Antibody edits against a bacterial DUF2442 domain

This site on a bacterial DUF2442 domain-containing protein posed a mixed chemical problem. Acidic side chains, which are costly to strip of water, lay among exposed hydrophobic groups and backbone atoms available for hydrogen bonding. The binder, an antibody Fv, had to accommodate all three. All structures and binding effects were predicted by computer, and none was measured.

Target: MLERLKYLPKIIDAKYIGNFTIEVEFDNGERKRINCRKYLKGKIFEELKDEEKFKEFFIDGYTVCWPNGADIAPETLYLEGENH

Starting Fv: VH: EVQLVESGGGLVQPGGSLRLSCAASGFNFKYFNMNWVRQAPGKGLEWVGEILTKRNDYTTHYAESVKGRFTISRDDSKNSLYLQMNSLKTEDTAVYYCARIPTRRQPVIGGEVAESPWGQGTTVTVSS VL: DIVMTQTPLSLSVTPGQPASISCKSSQSIVLSFGHIFLNWVLQKPGQSPQRLIYEASKRDSGVPDRFSGSGSGTDFTLKISRVEAEDVGVYYCMQTYDFPTFGQGTKLEIK

Folding the sequences together gives this model.
């Protein structure tokens, strides 16, 4: 299902909008919203099922990351995000 | 508790070299960009440079005044930040601080990652 | 480089009176989602710098509520509603939109 991207996505801004959903801005100017619940699987993501821990995300200059080392690929956020 | 502790300052002659260290504790050091900032006697604060995380290939950036003479490195297994200073000049005389400074390359979203600790500083004197 | 211009460069204030410090950036330091990369840093006599305010208006933990920050775009202000003796020191605005740069500092003294 993954198409080969011409654009190499990079996230430059993000905000939490509630219900494990974030809005992100890509360096091409596009903005997308992603409900991240489906990504919260596996050992490193288990603690992020706590909304207060989930909200502590940041951008490491490339994508959305958490202090425990979890991240989500920017290509995933770009392909699966809903335009906003 | 989040702490940053600098060491390695001292007296050195112009043209000499010195290596500063910064020990970090109380946060997950390897996930954060780190910075050096200096303050010449009686002067304001001046950013010296940064080093990014392993995910960003430990990329470094430097103020023009130190570029080519100073090298920042880090050892994530030791929670340590370093500043190698070569070809020192009298104008490099300053107190040197290590700091975690959130920037656009690692924006502040709130919570624990919003913290911006500074160390106590270590003094470098470059004098003949 | 983003130039930060502070005014005034020194203040002498009677205890209990307000103080106001202005900071201007040479370009906007705000992202489209409203993240503001303006910080206020205080250096008390004989101490290392410590951040007081981030994102122009958010106080760090332990900072008294008599400190307030405001502004957006290029124009920012730090206010102290009632200056106390412990507030003496040098105040710097710092932008972190790009490679950090500082204002010249404002020395706050008690009359």
């Amino acid at each position: 299902m993954l198409e080969r991207l011409k654009y190499l996505p990079k996230i430059i801004d993000a905000k939490y909008i509630g219900n494990f959903t974030i809005e992100v801005e890509f360096d091409n100017g596009e903005r997308k919203r992603i409900n991240c619940r489906k990504y919260l699987k596996g050992k490193i993501f288990e603690e992020l099922k706590d909304e207060e821990k989930f909200k502590e995300f940041f951008i490491d200059g490339y994508t959305v990351c958490w202090p425990n080392g979890a991240d989500i690929a920017p290509e995933t956020l770009y392909l699966e995000g809903e335009n906003h | 508790e989040v702490q940053l502790v600098e060491s390695g300052g001292g007296l050195v002659q112009p043209g000499g070299s010195l290596r500063l260290s910064c020990a970090a504790s109380g946060f997950n050091f390897k996930y954060f960009n780190m910075n050096w900032v200096r303050q010449a006697p009686g002067k304001g604060l001046e950013w010296v440079g940064e080093i990014l995380t392993k995910r960003n290939d430990y990329t470094t950036h430097y103020a023009e005044s130190v570029k080519g003479r100073f090298t920042i490195s880090r050892d994530d297994s030791k929670n340590s930040l370093y500043l190698q200073m070569n070809s020192l000049k009298t104008e490099d005389t300053a107190v040197y601080y290590c700091a975690r400074i959130p920037t656009r390359r690692q924006p502040v979203i709130g919570g624990e990652v919003a913290e911006s600790p500074w160390g106590q500083g270590t003094t470098v004197t470059v004098s003949s | 480089d983003i130039v930060m211009t502070q005014t005034p460069l020194s203040l002498s204030v009677t205890p209990g009176q307000p103080a106001s410090i202005s900071c201007k950036s040479s370009q906007s330091i705000v992202l489209s989602f409203g993240h503001i990369f303006l910080n206020w840093v205080l250096q008390k006599p004989g101490q290392s710098p410590q951040r007081l305010i981030y994102e122009a208006s958010k106080r760090d933990s332990g900072v008294p509520d008599r400190f307030s920050g405001s502004g957006s775009g290029t124009d920012f202000t730090l206010k102290i509603s009632r200056v106390e003796a412990e507030d003496v020191g040098v105040y710097y605005c710092m932008q972190t939109y790009d490679f950090p740069t500082f204002g010249q500092g404002t020395k706050l003294e008690i009359k």

H: and L: mark the binder's heavy and light chains, and unprefixed residues belong to the target. Numbering is sequential along each chain. Each mutant was built from and compared with the reference, the best design up to that point.

Mutant 1. H:R55K changed an arginine that salt-bridged Asp60 and Asp71, and L:F33Y a ring lying across Asp13 to Lys15, Glu23 to Glu25 and Arg31. With these edits, predicted binding was down against the starting design. No reliable pose emerged, so the cause stayed unclear.

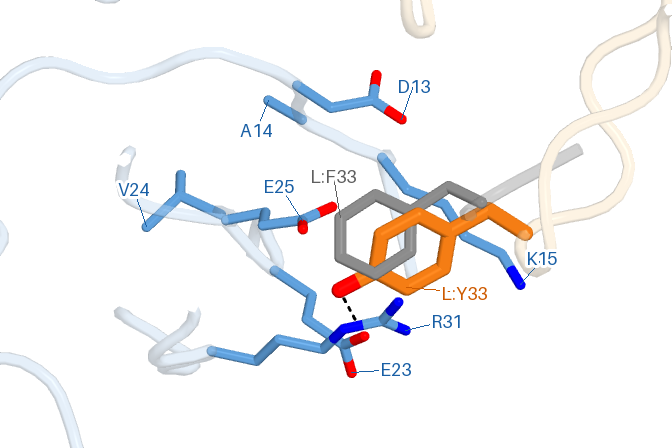
L:F33Y near Asp13, Lys15 and Glu25, with the old side chain gray, the new one orange and target residues blue. Only one of the repeated predictions is pictured each time, with dashes for its possible hydrogen bonds; the text follows the consensus of the predictions, so the two can differ.

Mutant 2. H:Y31K replaced a ring resting on Gly69, and L:S32Y a serine hydrogen-bonded to Glu25 and Arg31. Here the edits lowered predicted binding. The complex could not be modelled with confidence; tyrosine may have been too large for the serine's polar niche.

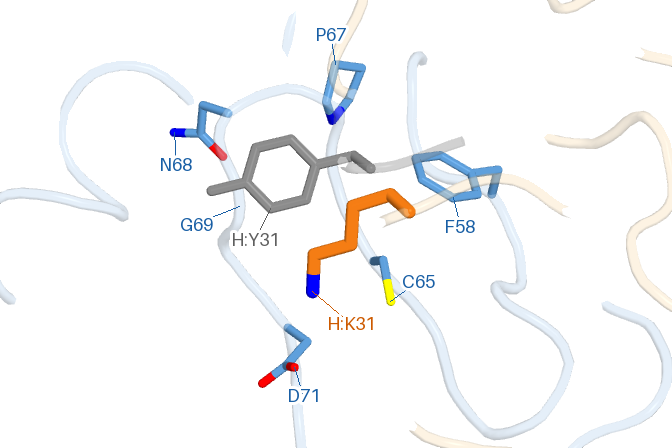
H:Y31K beside Pro67, Asn68 and Gly69.

Mutant 3. H:Y31Q removed the same ring from Gly69, while H:Q106K changed a glutamine lying against Phe58 and Asp60. Our model estimated that the pair diminished binding. The pose was too uncertain for contacts to explain why.

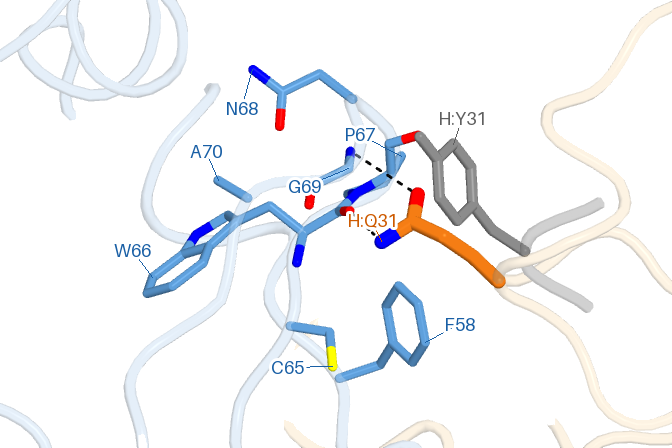
H:Y31Q near Phe58, Pro67 and Gly69.

Mutant 4. In CDR-H3, H:P107L replaced a proline touching Ile59, and H:I109G an isoleucine touching Phe57. Under these edits, predicted affinity went up, and the mutant became the reference. H:Leu107 touched Asp13 and Ile59 and formed a backbone hydrogen bond with Ile59, while H:Gly109 formed one with Phe57. Proline lacks an amide hydrogen, so replacing it plausibly helped the loop pair with the target's backbone.

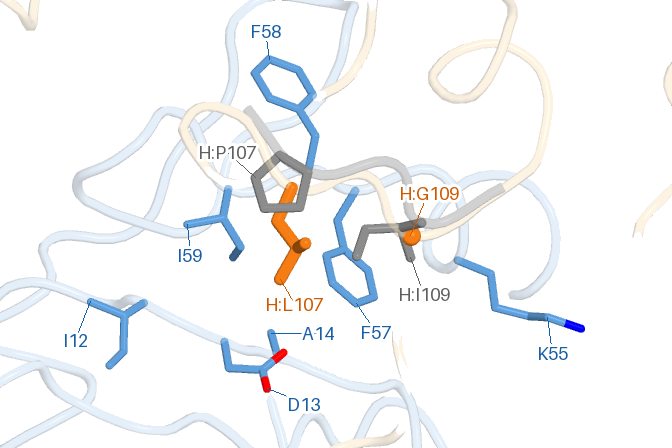
H:P107L and H:I109G with Asp13, Phe57 and Ile59.

Mutant 5. H:N28F replaced an asparagine hydrogen-bonded to the Pro67 backbone, and L:F33Y added a hydroxyl to the ring over Ala14 and Val24. With both on the binder, computed binding was far below the reference. No dependable pose was found. Both mutants carrying L:Tyr33 had now lost ground, hinting at little room for the hydroxyl, though neither isolated it.

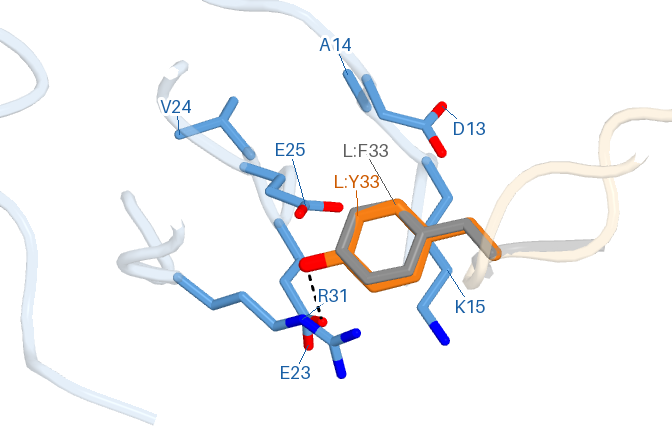
L:F33Y with Ala14, Val24 and Arg31.

Mutant 6. H:N28Y and H:V113Y altered two contacts with Pro67, the valine also touching Glu56 and Phe58. L:L31R and L:F33R replaced two hydrophobic neighbours of Asp13. Here the edits sharply lowered predicted binding, and the Fv could not be placed reliably. Nearby acids apparently did not make arginine a substitute for close packing, although the tyrosines could also have been responsible.

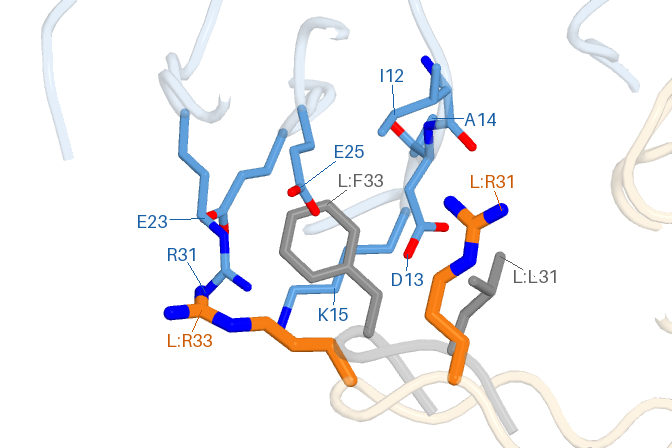
L:F33R and L:L31R laid onto the earlier design's pose, near Asp13, Glu23 and Glu25.

Mutant 7. H:R55N removed the CDR-H2 arginine that paired with Asp60 and Asp71 and leaned on Tyr62, and H:V108Y enlarged a residue touching Phe58. Our model estimated that the edits greatly boosted binding, making this the reference. H:Asn55 scarcely reached the acids, H:Tyr108 lay on Phe58, and H:Gly109 gained a backbone bond with Tyr16. Aromatic packing or a resettled CDR-H3 may have helped; the salt bridges appeared dispensable in this setting.

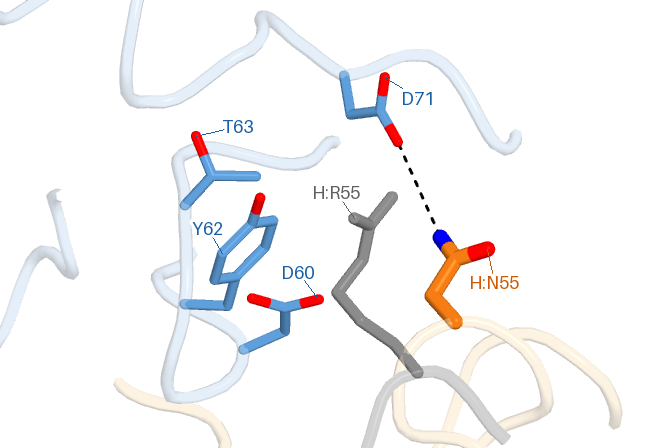
H:R55N with Asp60, Tyr62 and Asp71.

Mutant 8. H:Y31M changed the residue on Gly69, H:N55R the asparagine just short of Asp60 and Asp71, and H:E112S a glutamate pressed against Glu56. Under these edits, modelled affinity rose, and all three entered the reference. H:Met31 stayed on Gly69, H:Arg55 salt-bridged Asp71, and H:Ser112 touched Glu56. Relief of acid-to-acid repulsion and the restored charge pair could each have contributed.

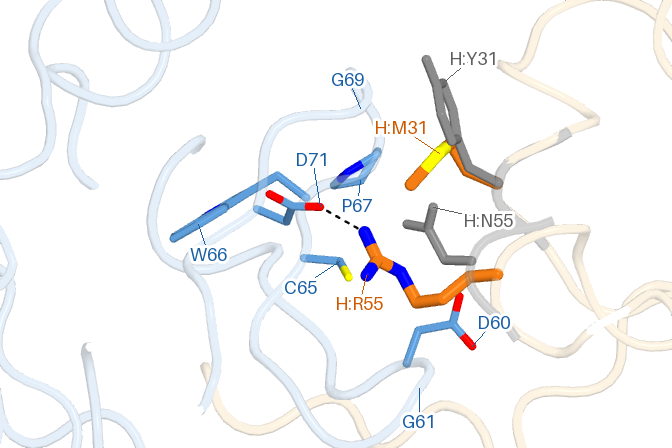
H:N55R and H:Y31M near Asp60, Gly69 and Asp71.

Mutant 9. H:G109I replaced the glycine bonded to the Tyr16 backbone, and H:V113L lengthened a valine that by then had no lasting contact. With this pair, predicted binding was down against the reference. H:Ile109 touched Ala14 and bonded to the Phe57 backbone instead, while H:Leu113 reached Glu56, Phe57 and Pro67. The added packing perhaps failed to offset losing the Tyr16 bond and a contact between H:Phe32 and Pro67.

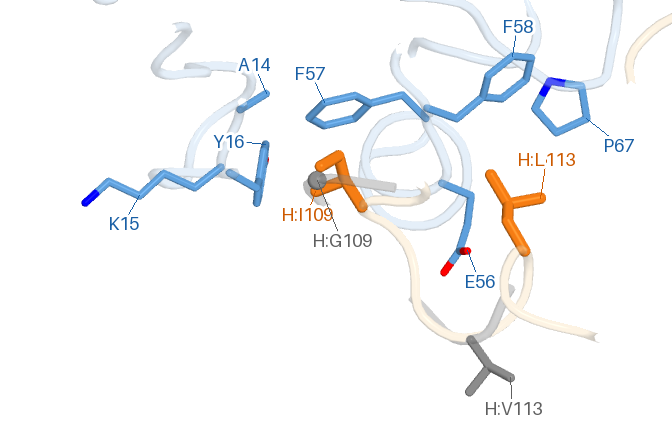
H:G109I and H:V113L with Tyr16, Phe57 and Pro67.

Mutant 10. H:N56R changed an asparagine hydrogen-bonded to Asp60, and H:G109W the glycine paired with Tyr16. Here the edits lowered computed binding. H:Arg56 bonded to the Asp60 backbone without forming a salt bridge. H:Trp109 covered Ala14 to Tyr16 and Phe57 but made no backbone bond, suggesting that bulk was a poor trade for backbone pairing.

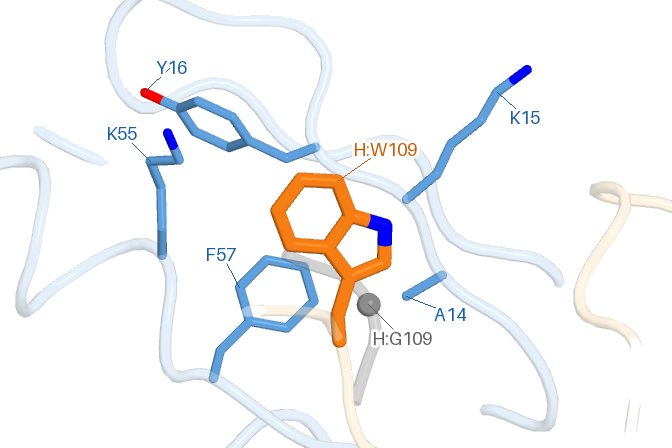
H:G109W beside Ala14, Tyr16 and Phe57.

Mutant 11. H:M31N replaced the methionine on Gly69, and H:Q106V a glutamine that touched Phe58 and hydrogen-bonded to Asp60. Our model estimated that the edits greatly diminished binding. H:Asn31 bonded to the Pro67 backbone, and H:Val106 kept only Phe58. Less packing around Gly69 and Pro67, or the loss of a polar partner for Asp60, may have accounted for the drop.

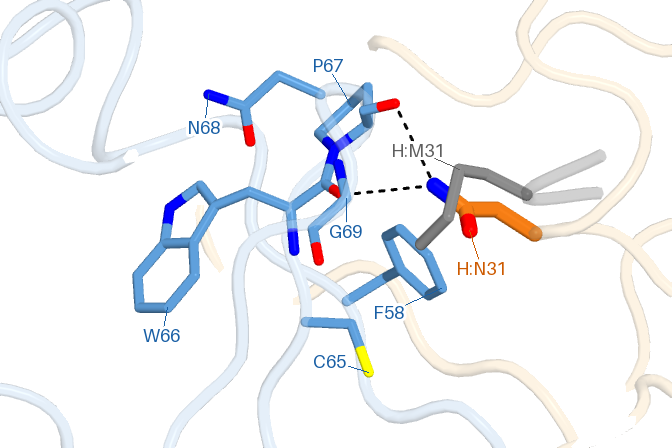
H:M31N near Pro67, Asn68 and Gly69.

Mutant 12. H:M31L, H:R55K and H:G109F changed the partners of Gly69, Asp71 and Tyr16, respectively. Under these edits, expected affinity went down. H:Leu31 moved to Pro67, H:Lys55 salt-bridged Asp60 and Asp71, and H:Phe109 touched Ala14 and Phe57 to Ile59. As with tryptophan, the ring at H:109 came without a backbone bond, a possible reason for the decline.

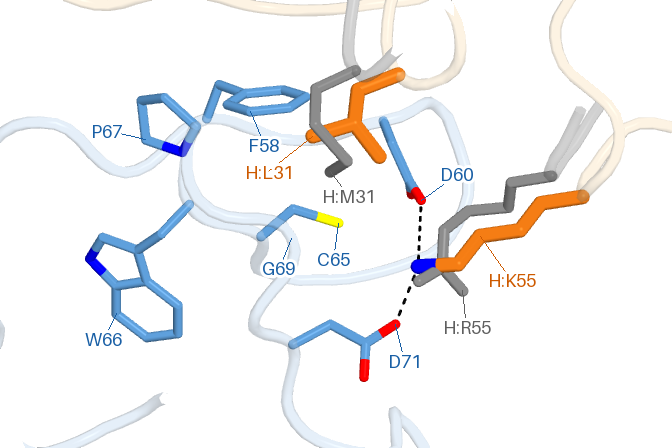
H:R55K and H:M31L with Asp60, Pro67 and Asp71.

Mutant 13. H:L107I and H:G109Q altered the residues paired with the Ile59 and Tyr16 backbones. H:R105D changed one that grazed Ile59 and Asp60, and H:G110R one that grazed Tyr16, Lys55 and Phe57. With all four, predicted binding was far down. H:Ile107 kept its backbone bond but lost its packing, and H:Gln109 traded Tyr16 for Ala14. H:Asp105 bonded to the Gly61 backbone, while H:Arg110 paired with Glu52 but approached Lys55. Lost packing and repulsion may have outweighed the new bonds.

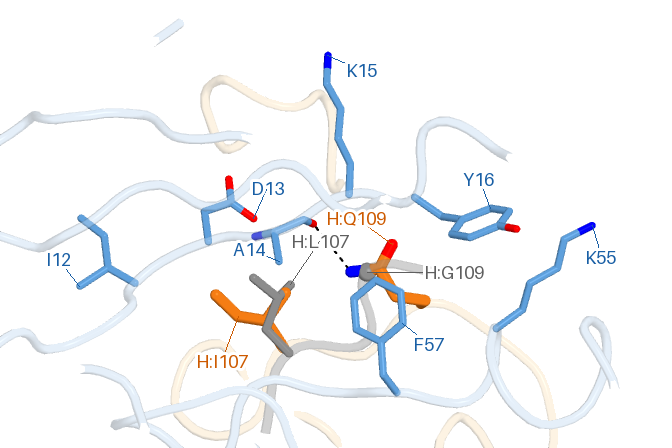
H:L107I and H:G109Q near Asp13, Ala14 and Phe57.

Mutant 14. H:L107I and H:Y108F changed residues resting on Ile59 and Phe58, while L:L31D and L:F33D replaced the hydrophobic pair over Asp13. Here the edits lowered modelled binding steeply. H:Phe108 kept Phe58, but H:Ile107 again lost its packing. Both aspartates sat near Asp13, and L:Asp33 also faced Glu23 and Glu25. Its salt bridge to Arg31 probably could not repay that repulsion and the missing ring.

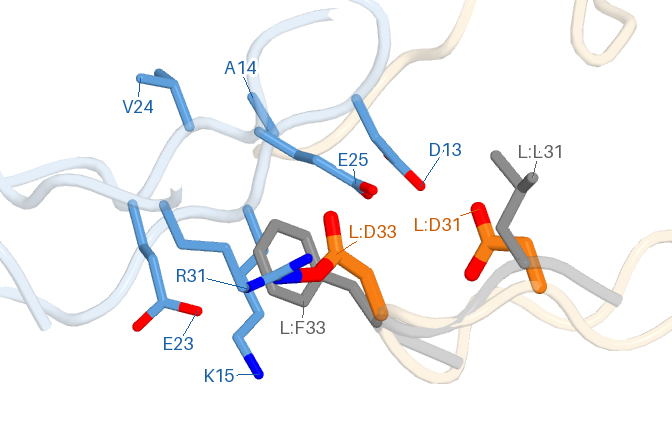
L:F33D and L:L31D with Asp13, Glu23, Glu25 and Arg31.

Mutant 15. H:M31R, H:Q106E, H:S112H and L:H35L replaced partners of Gly69, Asp60, Glu56 and the Ala14 backbone, respectively. Our model estimated that binding was much diminished, and it gave no trustworthy pose. An acid beside Asp60 and the loss of the histidine's hydrogen bond were plausible liabilities.

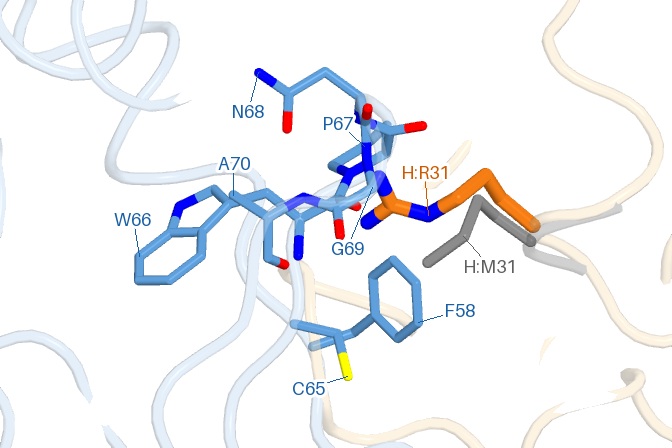
H:M31R laid onto the earlier design's pose, beside Pro67 and Gly69.

Mutant 16. H:N56E changed the asparagine bonded to Asp60, H:Y108V the ring on Phe58, and H:S112E the serine against Glu56. Under these edits, predicted affinity held about steady, and the reference was kept. H:Glu56 bonded to the Gly61 backbone but neared Asp60, H:Glu112 paired with Lys55 but neared Glu52, and H:Val108 only brushed Phe57 and Phe58. Gains and penalties may have cancelled.

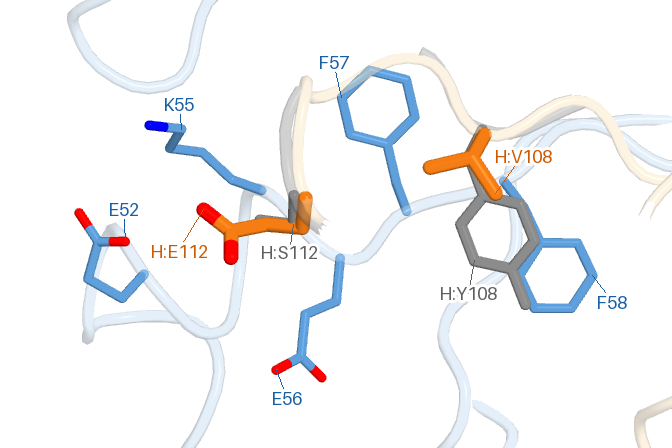
H:S112E and H:Y108V with Glu52, Lys55, Glu56 and Phe58.

Mutant 17. H:R55T removed the arginine salt-bridged to Asp71, and H:G111Y replaced a glycine at the fringe of Lys55. With these edits, computed binding was below the reference. H:Thr55 hardly reached Asp60, while H:Tyr111 lay on Tyr16 and Lys55. Mutant 7 had tolerated losing the arginine, so the missing salt bridge was an incomplete explanation.

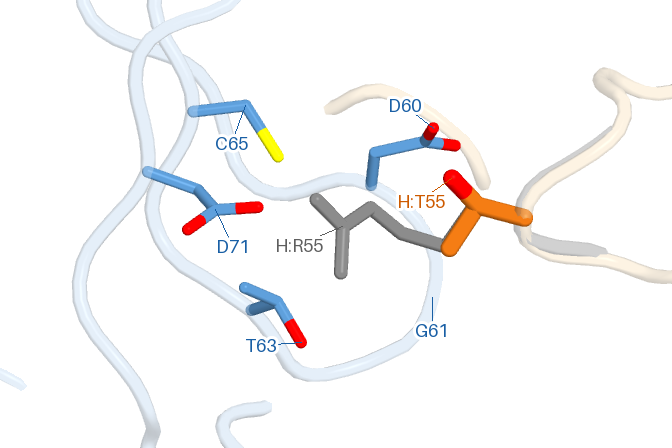
H:R55T near Asp60, Cys65 and Asp71.

Mutant 18. H:M31Y, H:Y108V and H:G109I returned the partners of Gly69, Phe58 and Tyr16 to their starting identities, and H:V113L extended a valine without a steady contact. Here the edits raised predicted binding, and the mutant became the reference. H:Tyr31 covered Pro67 to Gly69 and hydrogen-bonded to the Asn68 backbone. H:Val108 made little contact, but H:Ile109 paired with the Phe57 backbone, H:Leu113 spanned Glu56 to Phe58 and Pro67, and H:Gly111 and H:Ser112 bonded to Glu56. Only H:M31Y and H:Y108V distinguished this from mutant 9, so one or both reversed that outcome. The smaller valine possibly let the leucine reach Phe58.

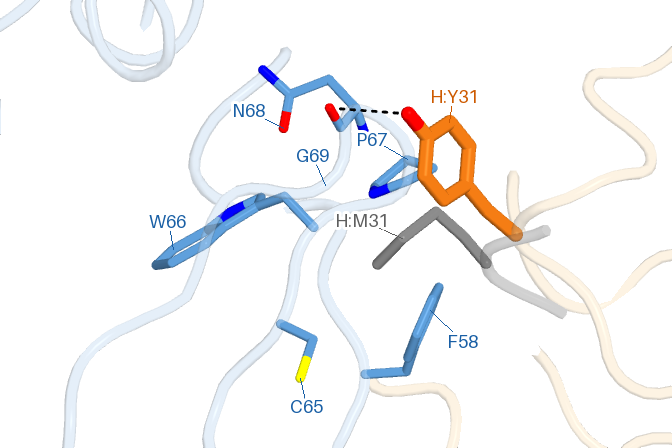
H:M31Y with Pro67, Asn68 and Gly69.

Mutant 18 was the best design overall, with a confidently modelled interface and far better predicted binding than the start. After the reversions, its net edits were H:P107L, H:E112S and H:V113L.

Final Fv: VH: EVQLVESGGGLVQPGGSLRLSCAASGFNFKYFNMNWVRQAPGKGLEWVGEILTKRNDYTTHYAESVKGRFTISRDDSKNSLYLQMNSLKTEDTAVYYCARIPTRRQLVIGGSLAESPWGQGTTVTVSS VL: DIVMTQTPLSLSVTPGQPASISCKSSQSIVLSFGHIFLNWVLQKPGQSPQRLIYEASKRDSGVPDRFSGSGSGTDFTLKISRVEAEDVGVYYCMQTYDFPTFGQGTKLEIK

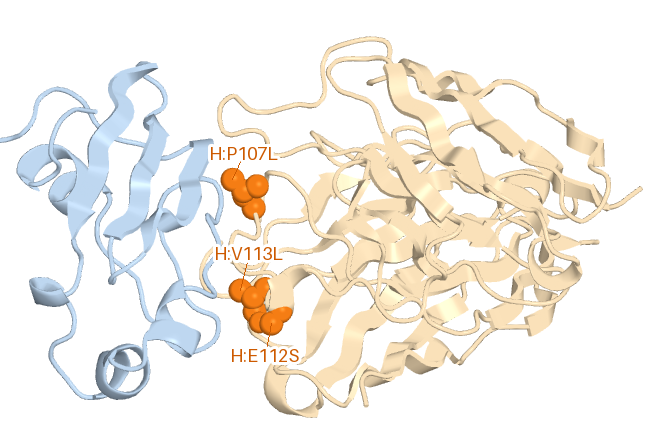
The final complex, with the target pale blue, the binder pale orange and side chains that differ from the start as orange spheres.

The predictions favored a CDR-H3 that paired its backbone with Ile59 and Phe57 and packed with medium-sized aliphatic side chains: leucine at H:107, isoleucine at H:109 and leucine at H:113. The last two paid off only in the company of H:Val108 and H:Tyr31, whose ring covered Pro67 to Gly69. Near the target's acids, the favored design used neutral polar residues (H:Asn56, H:Gln106, H:Ser112, L:Ser32 and L:His35), plus H:Arg55, whose salt bridges were not always needed. In CDR-L1, it kept leucine at L:31 against Asp13 and phenylalanine at L:33 across the target's strands.

The predictions disfavored mutants with charges at L:31, L:33 or H:106, tyrosine at L:32 or L:33, aromatic rings at H:109, or isoleucine at H:107. Because every mutant combined edits, these preferences remained inferences about individual positions.